Fitting a minibinder to an MPN domain

How does a small helical protein settle onto a surface that is both oily and charged? Our target, an MPN domain-containing protein from the Terrabacteria group, presents a helix where leucines sit among glutamate and arginines, beside a loop rich in aromatic rings. Every structure and binding effect here comes from computation rather than measurement.

The target sequence is MNEATTSAAAVLIAPEQVAEIYRYAEATYPDECCGILLGRDTAEGRVVERLLEIENTWDEVERRRRFLIQPQDLLRAEREGRRSGLDVLGFYHSHPDAPARPSEFDREHAWPWYSYLICGVVQGKAQTLTGWQLRADRSAYDEVWVG

The 84-residue binder starts as MILTEQEAYNIAKEFVEKIKAAETEEEKQAVIKFIFNKLLEATPESIQLFLNHLHEFMESGELTDIKAYLELKAQLLYLKKAKQ

A model of the two together, with the target as the first chain:
Amino acid sequence: MNEATTSAAAVLIAPEQVAEIYRYAEATYPDECCGILLGRDTAEGRVVERLLEIENTWDEVERRRRFLIQPQDLLRAEREGRRSGLDVLGFYHSHPDAPARPSEFDREHAWPWYSYLICGVVQGKAQTLTGWQLRADRSAYDEVWVG
Amino acid sequence: MILTEQEAYNIAKEFVEKIKAAETEEEKQAVIKFIFNKLLEATPESIQLFLNHLHEFMESGELTDIKAYLELKAQLLYLKKAKQ
């Protein structure tokens, strides 16, 4: 099922939007935050135009384990995108006091094609934002340019 | 291959019907692969037309298997991107 795909797409995101992600990640520290990237998939890359926060409404056990994107979350994101004339490009989440790179848990629960931004938060301060795209065969992430 | 509106609708309806009939995850994966292969030679515009109909079936409630819907969609988005 390895489709002929281009290289992992750059994520084009404005400084104001990066700051918005940082603010949200800091506000939820030491818990993980997550949200949705809405925008347009262009020849130059994936242009983020809107950010949506995903609130954790699961019970206590699920909430700690489930700061991950569920199928229902993705479907709701698709509905919101269609109402706004935008595509779901992917998602972001934070890693409190952990590297801004995908964990095995992240890989196991990601969908191919979508972009994943990871915000590193060190002692309550958001300082890094990295981008990733899971390969079509789910074997590994590729790091993508974010800017 | 360019699909008409009716052809794209019919393929989407076929996916919905076959997914409803599938009883195991293995059967669902076979349906996903079957439909994907039908669209393998389709133009990016035709793939998008199919995806629009599939989304409408999700919205109407005729397609209830969210996981199967999303899995097929992800594969087709890769295919569409590869074709420009």
């Amino acid at each position: 099922m390895n489709e002929a795909t281009t290289s992992a797409a750059a994520v084009l995101i404005a400084p104001e939007q990066v700051a918005e992600i940082y603010r949200y990640a800091e506000a939820t520290y030491p818990d993980e935050c997550c949200g949705i990237l809405l925008g347009r998939d262009t020849a130059e890359g994936r242009v983020v135009e809107r950010l949506l926060e995903i609130e954790n409404t699961w019970d206590e056990v699920e909430r700690r384990r489930r700061f991950l994107i569920q199928p229902q979350d993705l479907l709701r994101a698709e509905r919101e995108g269609r109402r706004s004339g935008l595509d779901v490009l992917g998602f972001y989440h934070s890693h409190p006091d952990a590297p801004a790179r995908p964990s095995e848990f992240d890989r196991e629960h990601a969908w191919p094609w979508y972009s994943y931004l990871i915000c590193g938060v060190v002692q309550g301060k958001a300082q890094t934002l990295t981008g990733w795209q899971l390969r079509a065969d789910r074997s590994a992430y590729d790091e993508v340019w974010v800017g | 291959m360019i699909l008409t509106e009716q052809e794209a609708y019919n393929i989407a309806k076929e996916f919905v019907e076959k997914i409803k009939a599938a009883e195991t995850e293995e059967e669902k994966q076979a349906v996903i692969k079957f439909i994907f292969n039908k669209l393998l030679e389709a133009t990016p515009e035709s793939i998008q037309l199919f995806l629009n109909h599939l989304h409408e079936f999700m919205e109407s409630g005729e397609l209830t298997d969210i996981k199967a819907y999303l899995e097929l969609k992800a594969q087709l988005l890769y295919l569409k991107k590869a074709k420009q």

The binder meets the target through its third and fourth helices. Each variant is compared with the parent, the best design so far. Substitutions come in pairs, so any explanation of their separate effects is an inference.

We begin with E59Q and L77E, which are predicted to diminish binding. In the parent, E59 on helix 3 forms a salt bridge with target R79, and L77 on helix 4 rests against target W113. The variant cannot be placed reliably, but it plausibly gives up both a charge pair and a hydrophobic contact.

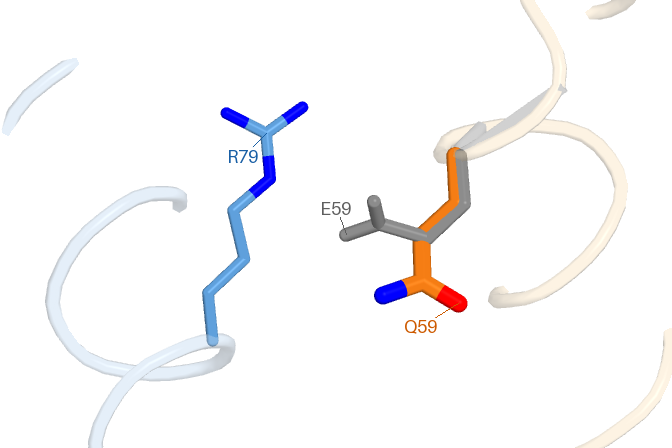
E59Q overlaid on the parent's pose near target R79, with the old side chain gray, the new one orange and the target blue. Throughout, dashed lines are the polar contacts of just the one model drawn; the text follows the consensus of the predictions, so the two can differ.

With L77V and A82L, predicted binding is again weaker, and the pose is uncertain. Valine may be too short to reach target W113, while binder A82 has no steady contact to begin with.

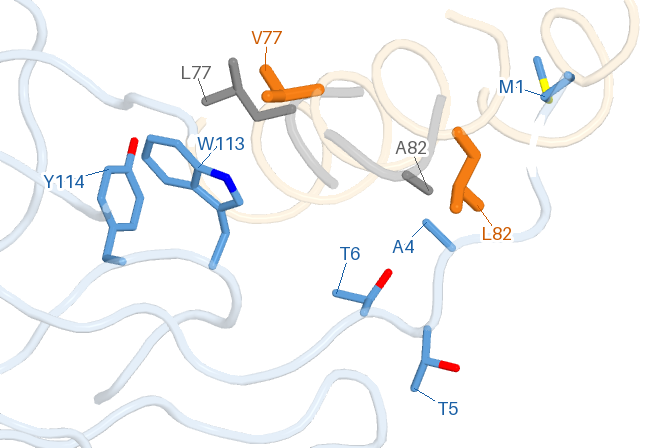
L77V and A82L near target T6, W113 and Y114.

E56D and L70M bring a large predicted gain and give us a new parent. On helix 3, D56 forms a salt bridge with target R82, where glutamate had no regular partner. On helix 4, flexible M70 keeps leucine's contacts with target L74 and W111 and adds Y114. Binder H55 meanwhile shifts from target R82 to L75.

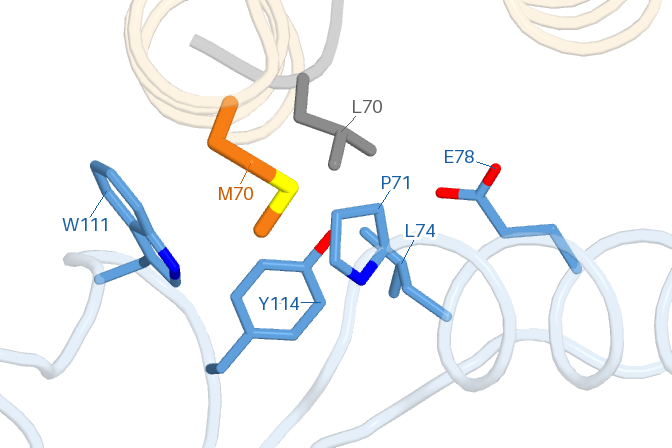
L70M among target L74, W111 and Y114.

Next, I66E and A74I are predicted to boost binding, and both helix 4 substitutions carry forward. Position 66 touches target P71 either way. Alanine at 74 reaches only target P112, whereas isoleucine also meets W111 and Y114, suggesting better coverage of the aromatic loop.

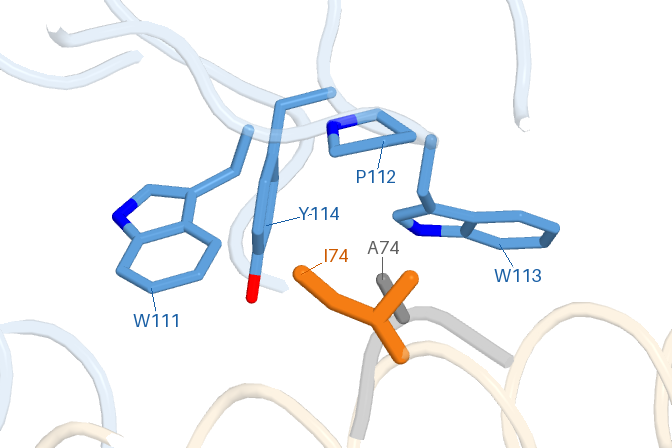
A74I beside target W111, P112 and Y114.

Pairing D56Y with I74V produces a large predicted loss. Tyrosine only grazes target R82 and cannot replace aspartate's salt bridge. Valine, one carbon smaller than isoleucine, loses target Y114.

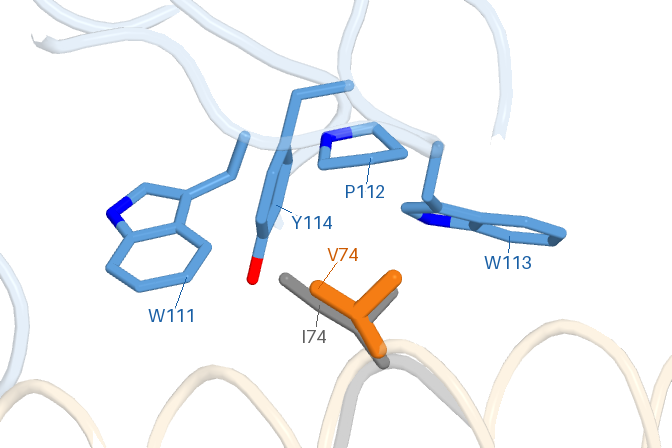
I74V beside target W111, P112 and Y114.

For N52D with I74W, predicted binding is stronger, making this the parent. On helix 3, D52 replaces a backbone hydrogen bond to target R82 with a salt bridge. The broad W74 ring keeps target P112 and trades W111 and Y114 for A136, while binder E71 now engages target W111 and R138.

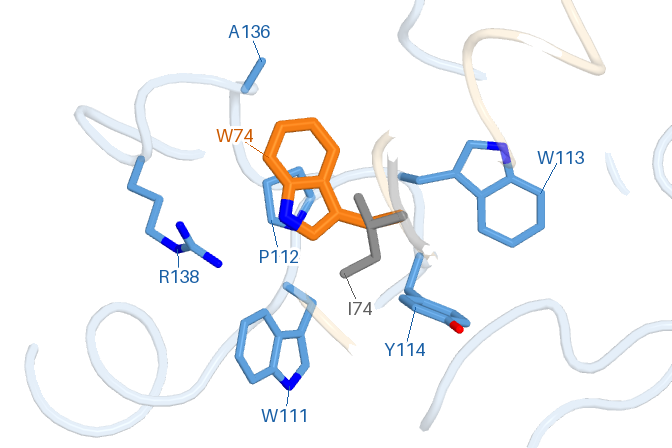
I74W near target P112, A136 and R138.

D52E and Y78W are predicted to diminish binding sharply. The parent's Y78, on helix 4, lies against target S7, P112 and W113 and hydrogen-bonds to Q133 and the W113 backbone. No dependable pose emerges, but tryptophan may not fit there, and a longer acid at 52 may pair poorly with target R82.

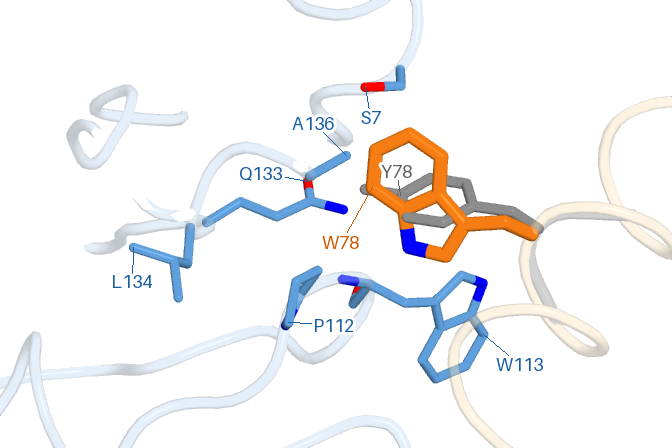
Y78W overlaid on the parent's pose near target P112, W113 and Q133.

M58I with E66L gives a predicted loss. The positions still touch target L75 and P71, respectively, so their own contacts do not explain it. Elsewhere, binder D52 loses target R82, and binder H55 loses its hydrogen bond to target E78.

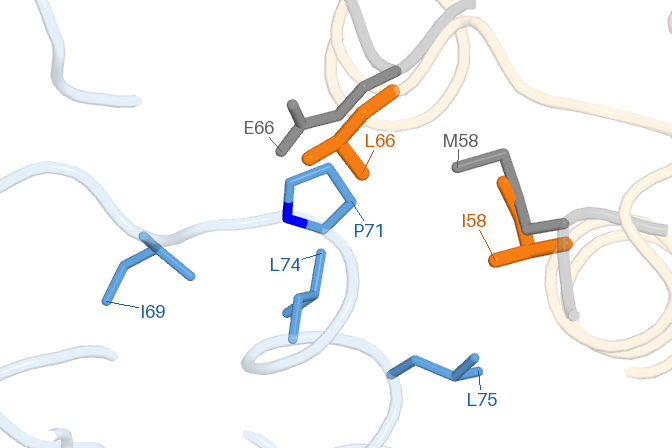
M58I and E66L near target P71, L74 and L75.

Predicted binding is also weaker with H55M and E71L. Methionine still touches target E78 but lacks histidine's hydrogen bond to it. Leucine stays against target W111 but cannot pair with R138. Hydrophobic contact seems a poor exchange for these polar links.

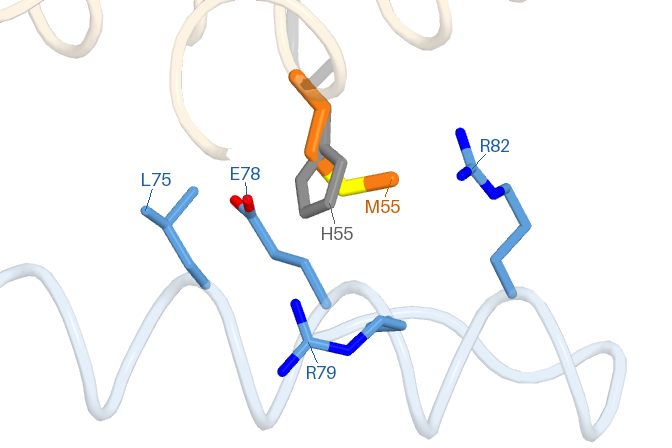
H55M among target L75, E78, R79 and R82.

D56G and K67F lead to a large predicted loss, with no trustworthy pose. Glycine removes the acid that pairs with target R82 and may loosen helix 3. How phenylalanine would replace lysine against target W111 is unclear.

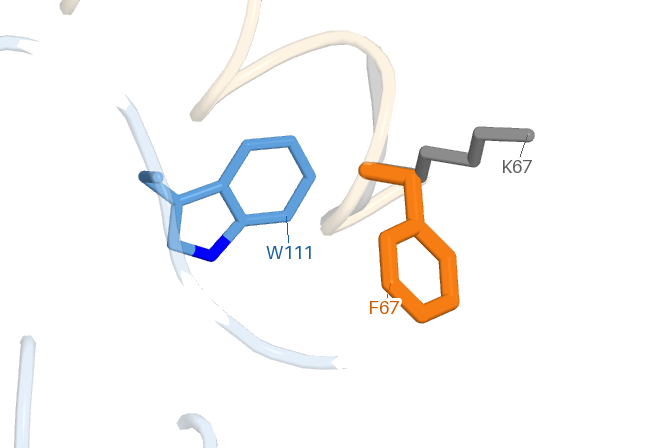
K67F overlaid on the parent's pose beside target W111.

Combining K67L and E71R makes predicted binding much weaker. Both parent residues touch target W111, and E71 also pairs with target R138. The variant's placement is unresolved, but arginine at 71 could turn that attraction into repulsion.

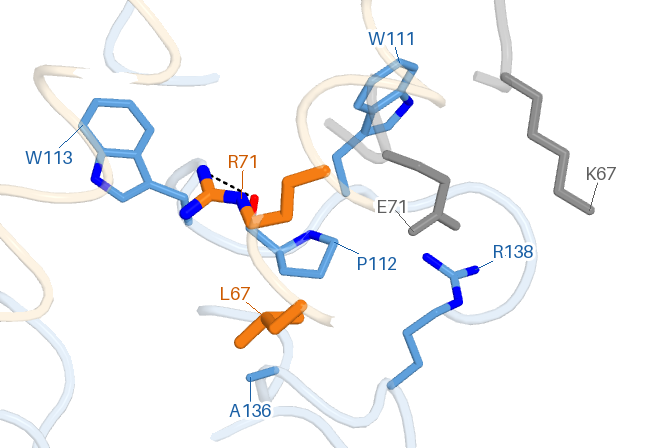
K67L and E71R near target W111 and R138.

E59W with E71M is likewise predicted to diminish binding greatly. We have no reliable pose, but neither neutral side chain can keep the parent's salt bridges, to target R79 and R138 respectively.

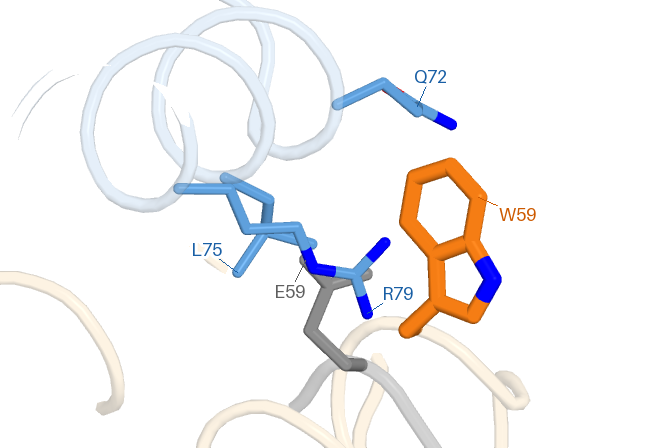
E59W near target Q72, L75 and R79.

E71D and W74T give a large predicted loss. Aspartate keeps the charge yet loses target R138 and only brushes W111, so reach probably matters too. The small threonine touches target Y114 in place of P112 and A136.

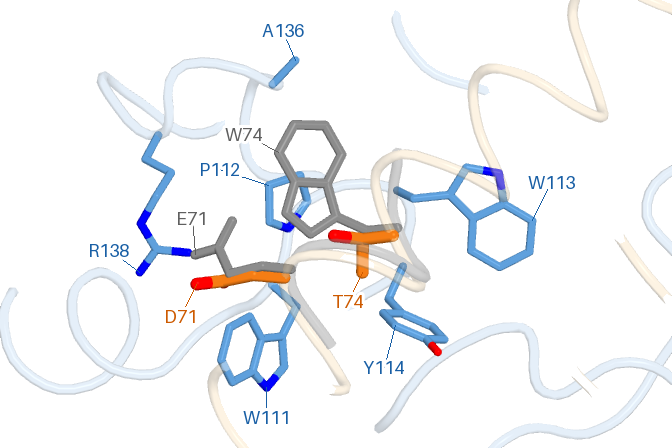
E71D and W74T near target W111, Y114, A136 and R138.

Now take D52V and E66F, which are predicted to boost binding and are carried forward. Valine stays against target R82 without the salt bridge. Phenylalanine keeps target P71 and adds L74, and laying a ring across this hydrophobic patch may outweigh the lost charge pair.

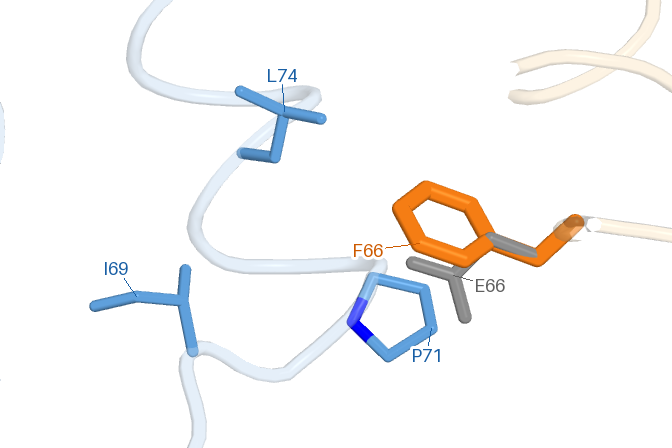
E66F beside target I69, P71 and L74.

With F66Y and K73H, predicted binding is weaker. Tyrosine keeps phenylalanine's partners, but on helix 4, H73 exchanges lysine's salt bridge to target E78 for a hydrogen bond to Y114. A shorter, mostly neutral side chain probably suits that acid less well.

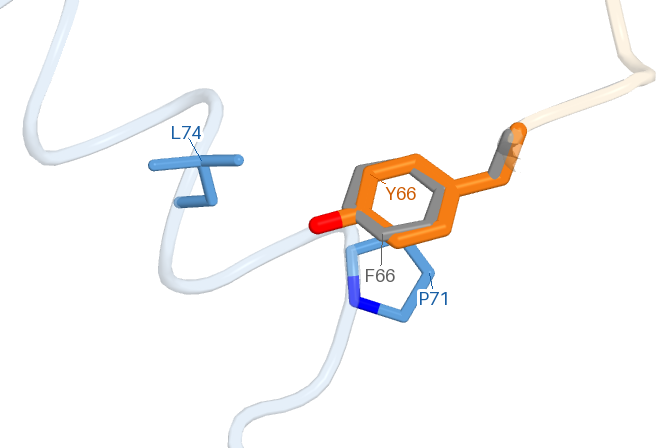
F66Y beside target P71 and L74.

W74V plus Y78F yields a predicted loss. Valine retains target P112 but falls short of A136. Phenylalanine still lies against target P112 and W113 but, lacking the hydroxyl, makes no hydrogen bond to Q133.

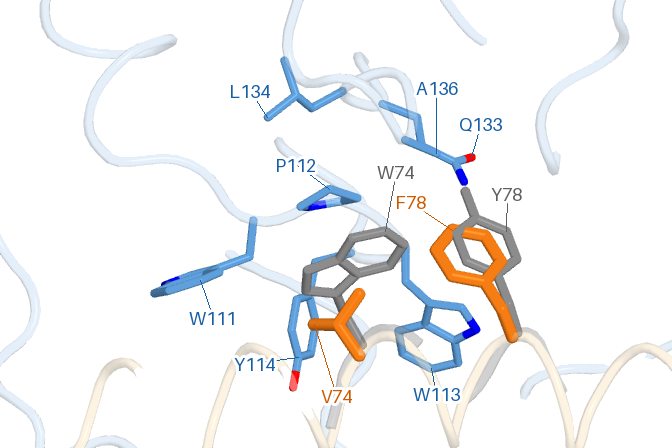
W74V and Y78F near target P112, W113, Q133 and A136.

For W74F and L77I, predicted binding is far weaker. Isoleucine keeps target W113, but the ring at 74 moves from target P112 and A136 to W111, W113 and Y114. Binder E71 also loses target W111 and R138, suggesting that a different aromatic here can unsettle its neighbors.

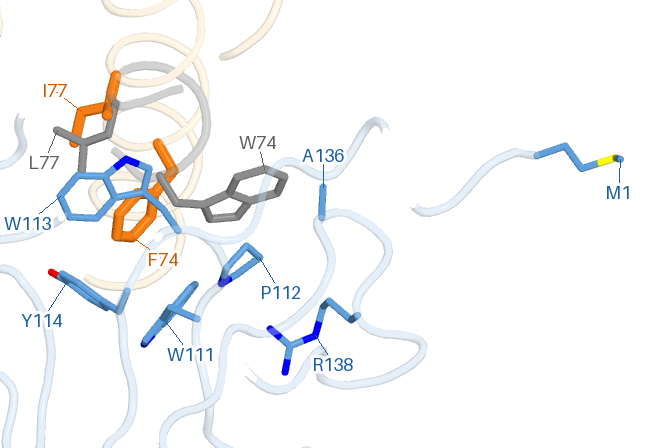
W74F and L77I near target W111, W113 and Y114.

K67I and M70W are predicted to diminish binding. Isoleucine still touches target W111, and tryptophan keeps methionine's partners while adding target F91 and a hydrogen bond to Y114. These contacts do not explain the loss, though binder H55 and Y69 lose target R79 and L75 respectively, perhaps through crowding.

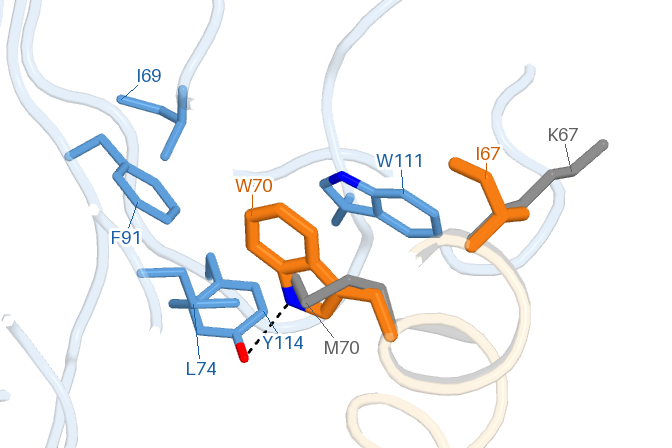
K67I and M70W near target L74, F91, W111 and Y114.

The best design overall carries N52V, E56D, I66F, L70M and A74W, and its predicted binding is much stronger than that of the start, with a confidently modelled interface.

Its sequence is MILTEQEAYNIAKEFVEKIKAAETEEEKQAVIKFIFNKLLEATPESIQLFLVHLHDFMESGELTDFKAYMELKWQLLYLKKAKQ

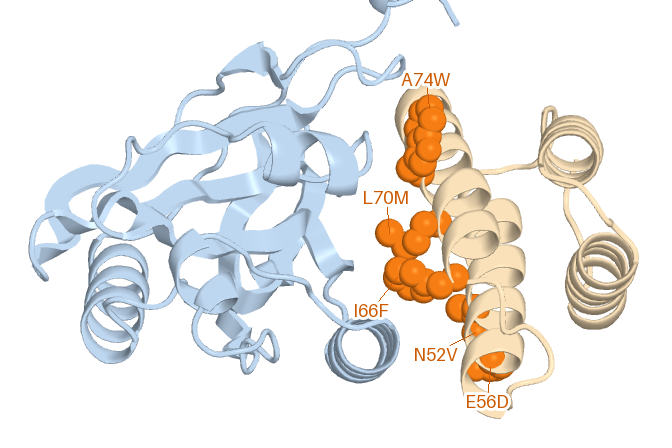
The final complex, with the target pale blue, the binder pale orange and side chains that differ from the start as orange spheres.

So what does this target want? Along its helix, the predictions favor complementary charges, with binder D56, E59 and K73 facing target R82, R79 and E78, and binder H55 hydrogen-bonding to that same glutamate. Binder M58 and F66 cover the helix's hydrophobic patch, while position 52 can do without a charge.

At the target's loops, they favor a flexible methionine at binder position 70, tryptophan at 74, leucine at 77, a hydrogen-bonding tyrosine at 78, and a glutamate at 71 long enough to reach target R138. With the caution that every substitution has a partner, they argue against removing the acids at 56, 59 and 71, shrinking 74, or putting tryptophan at 70 or 78.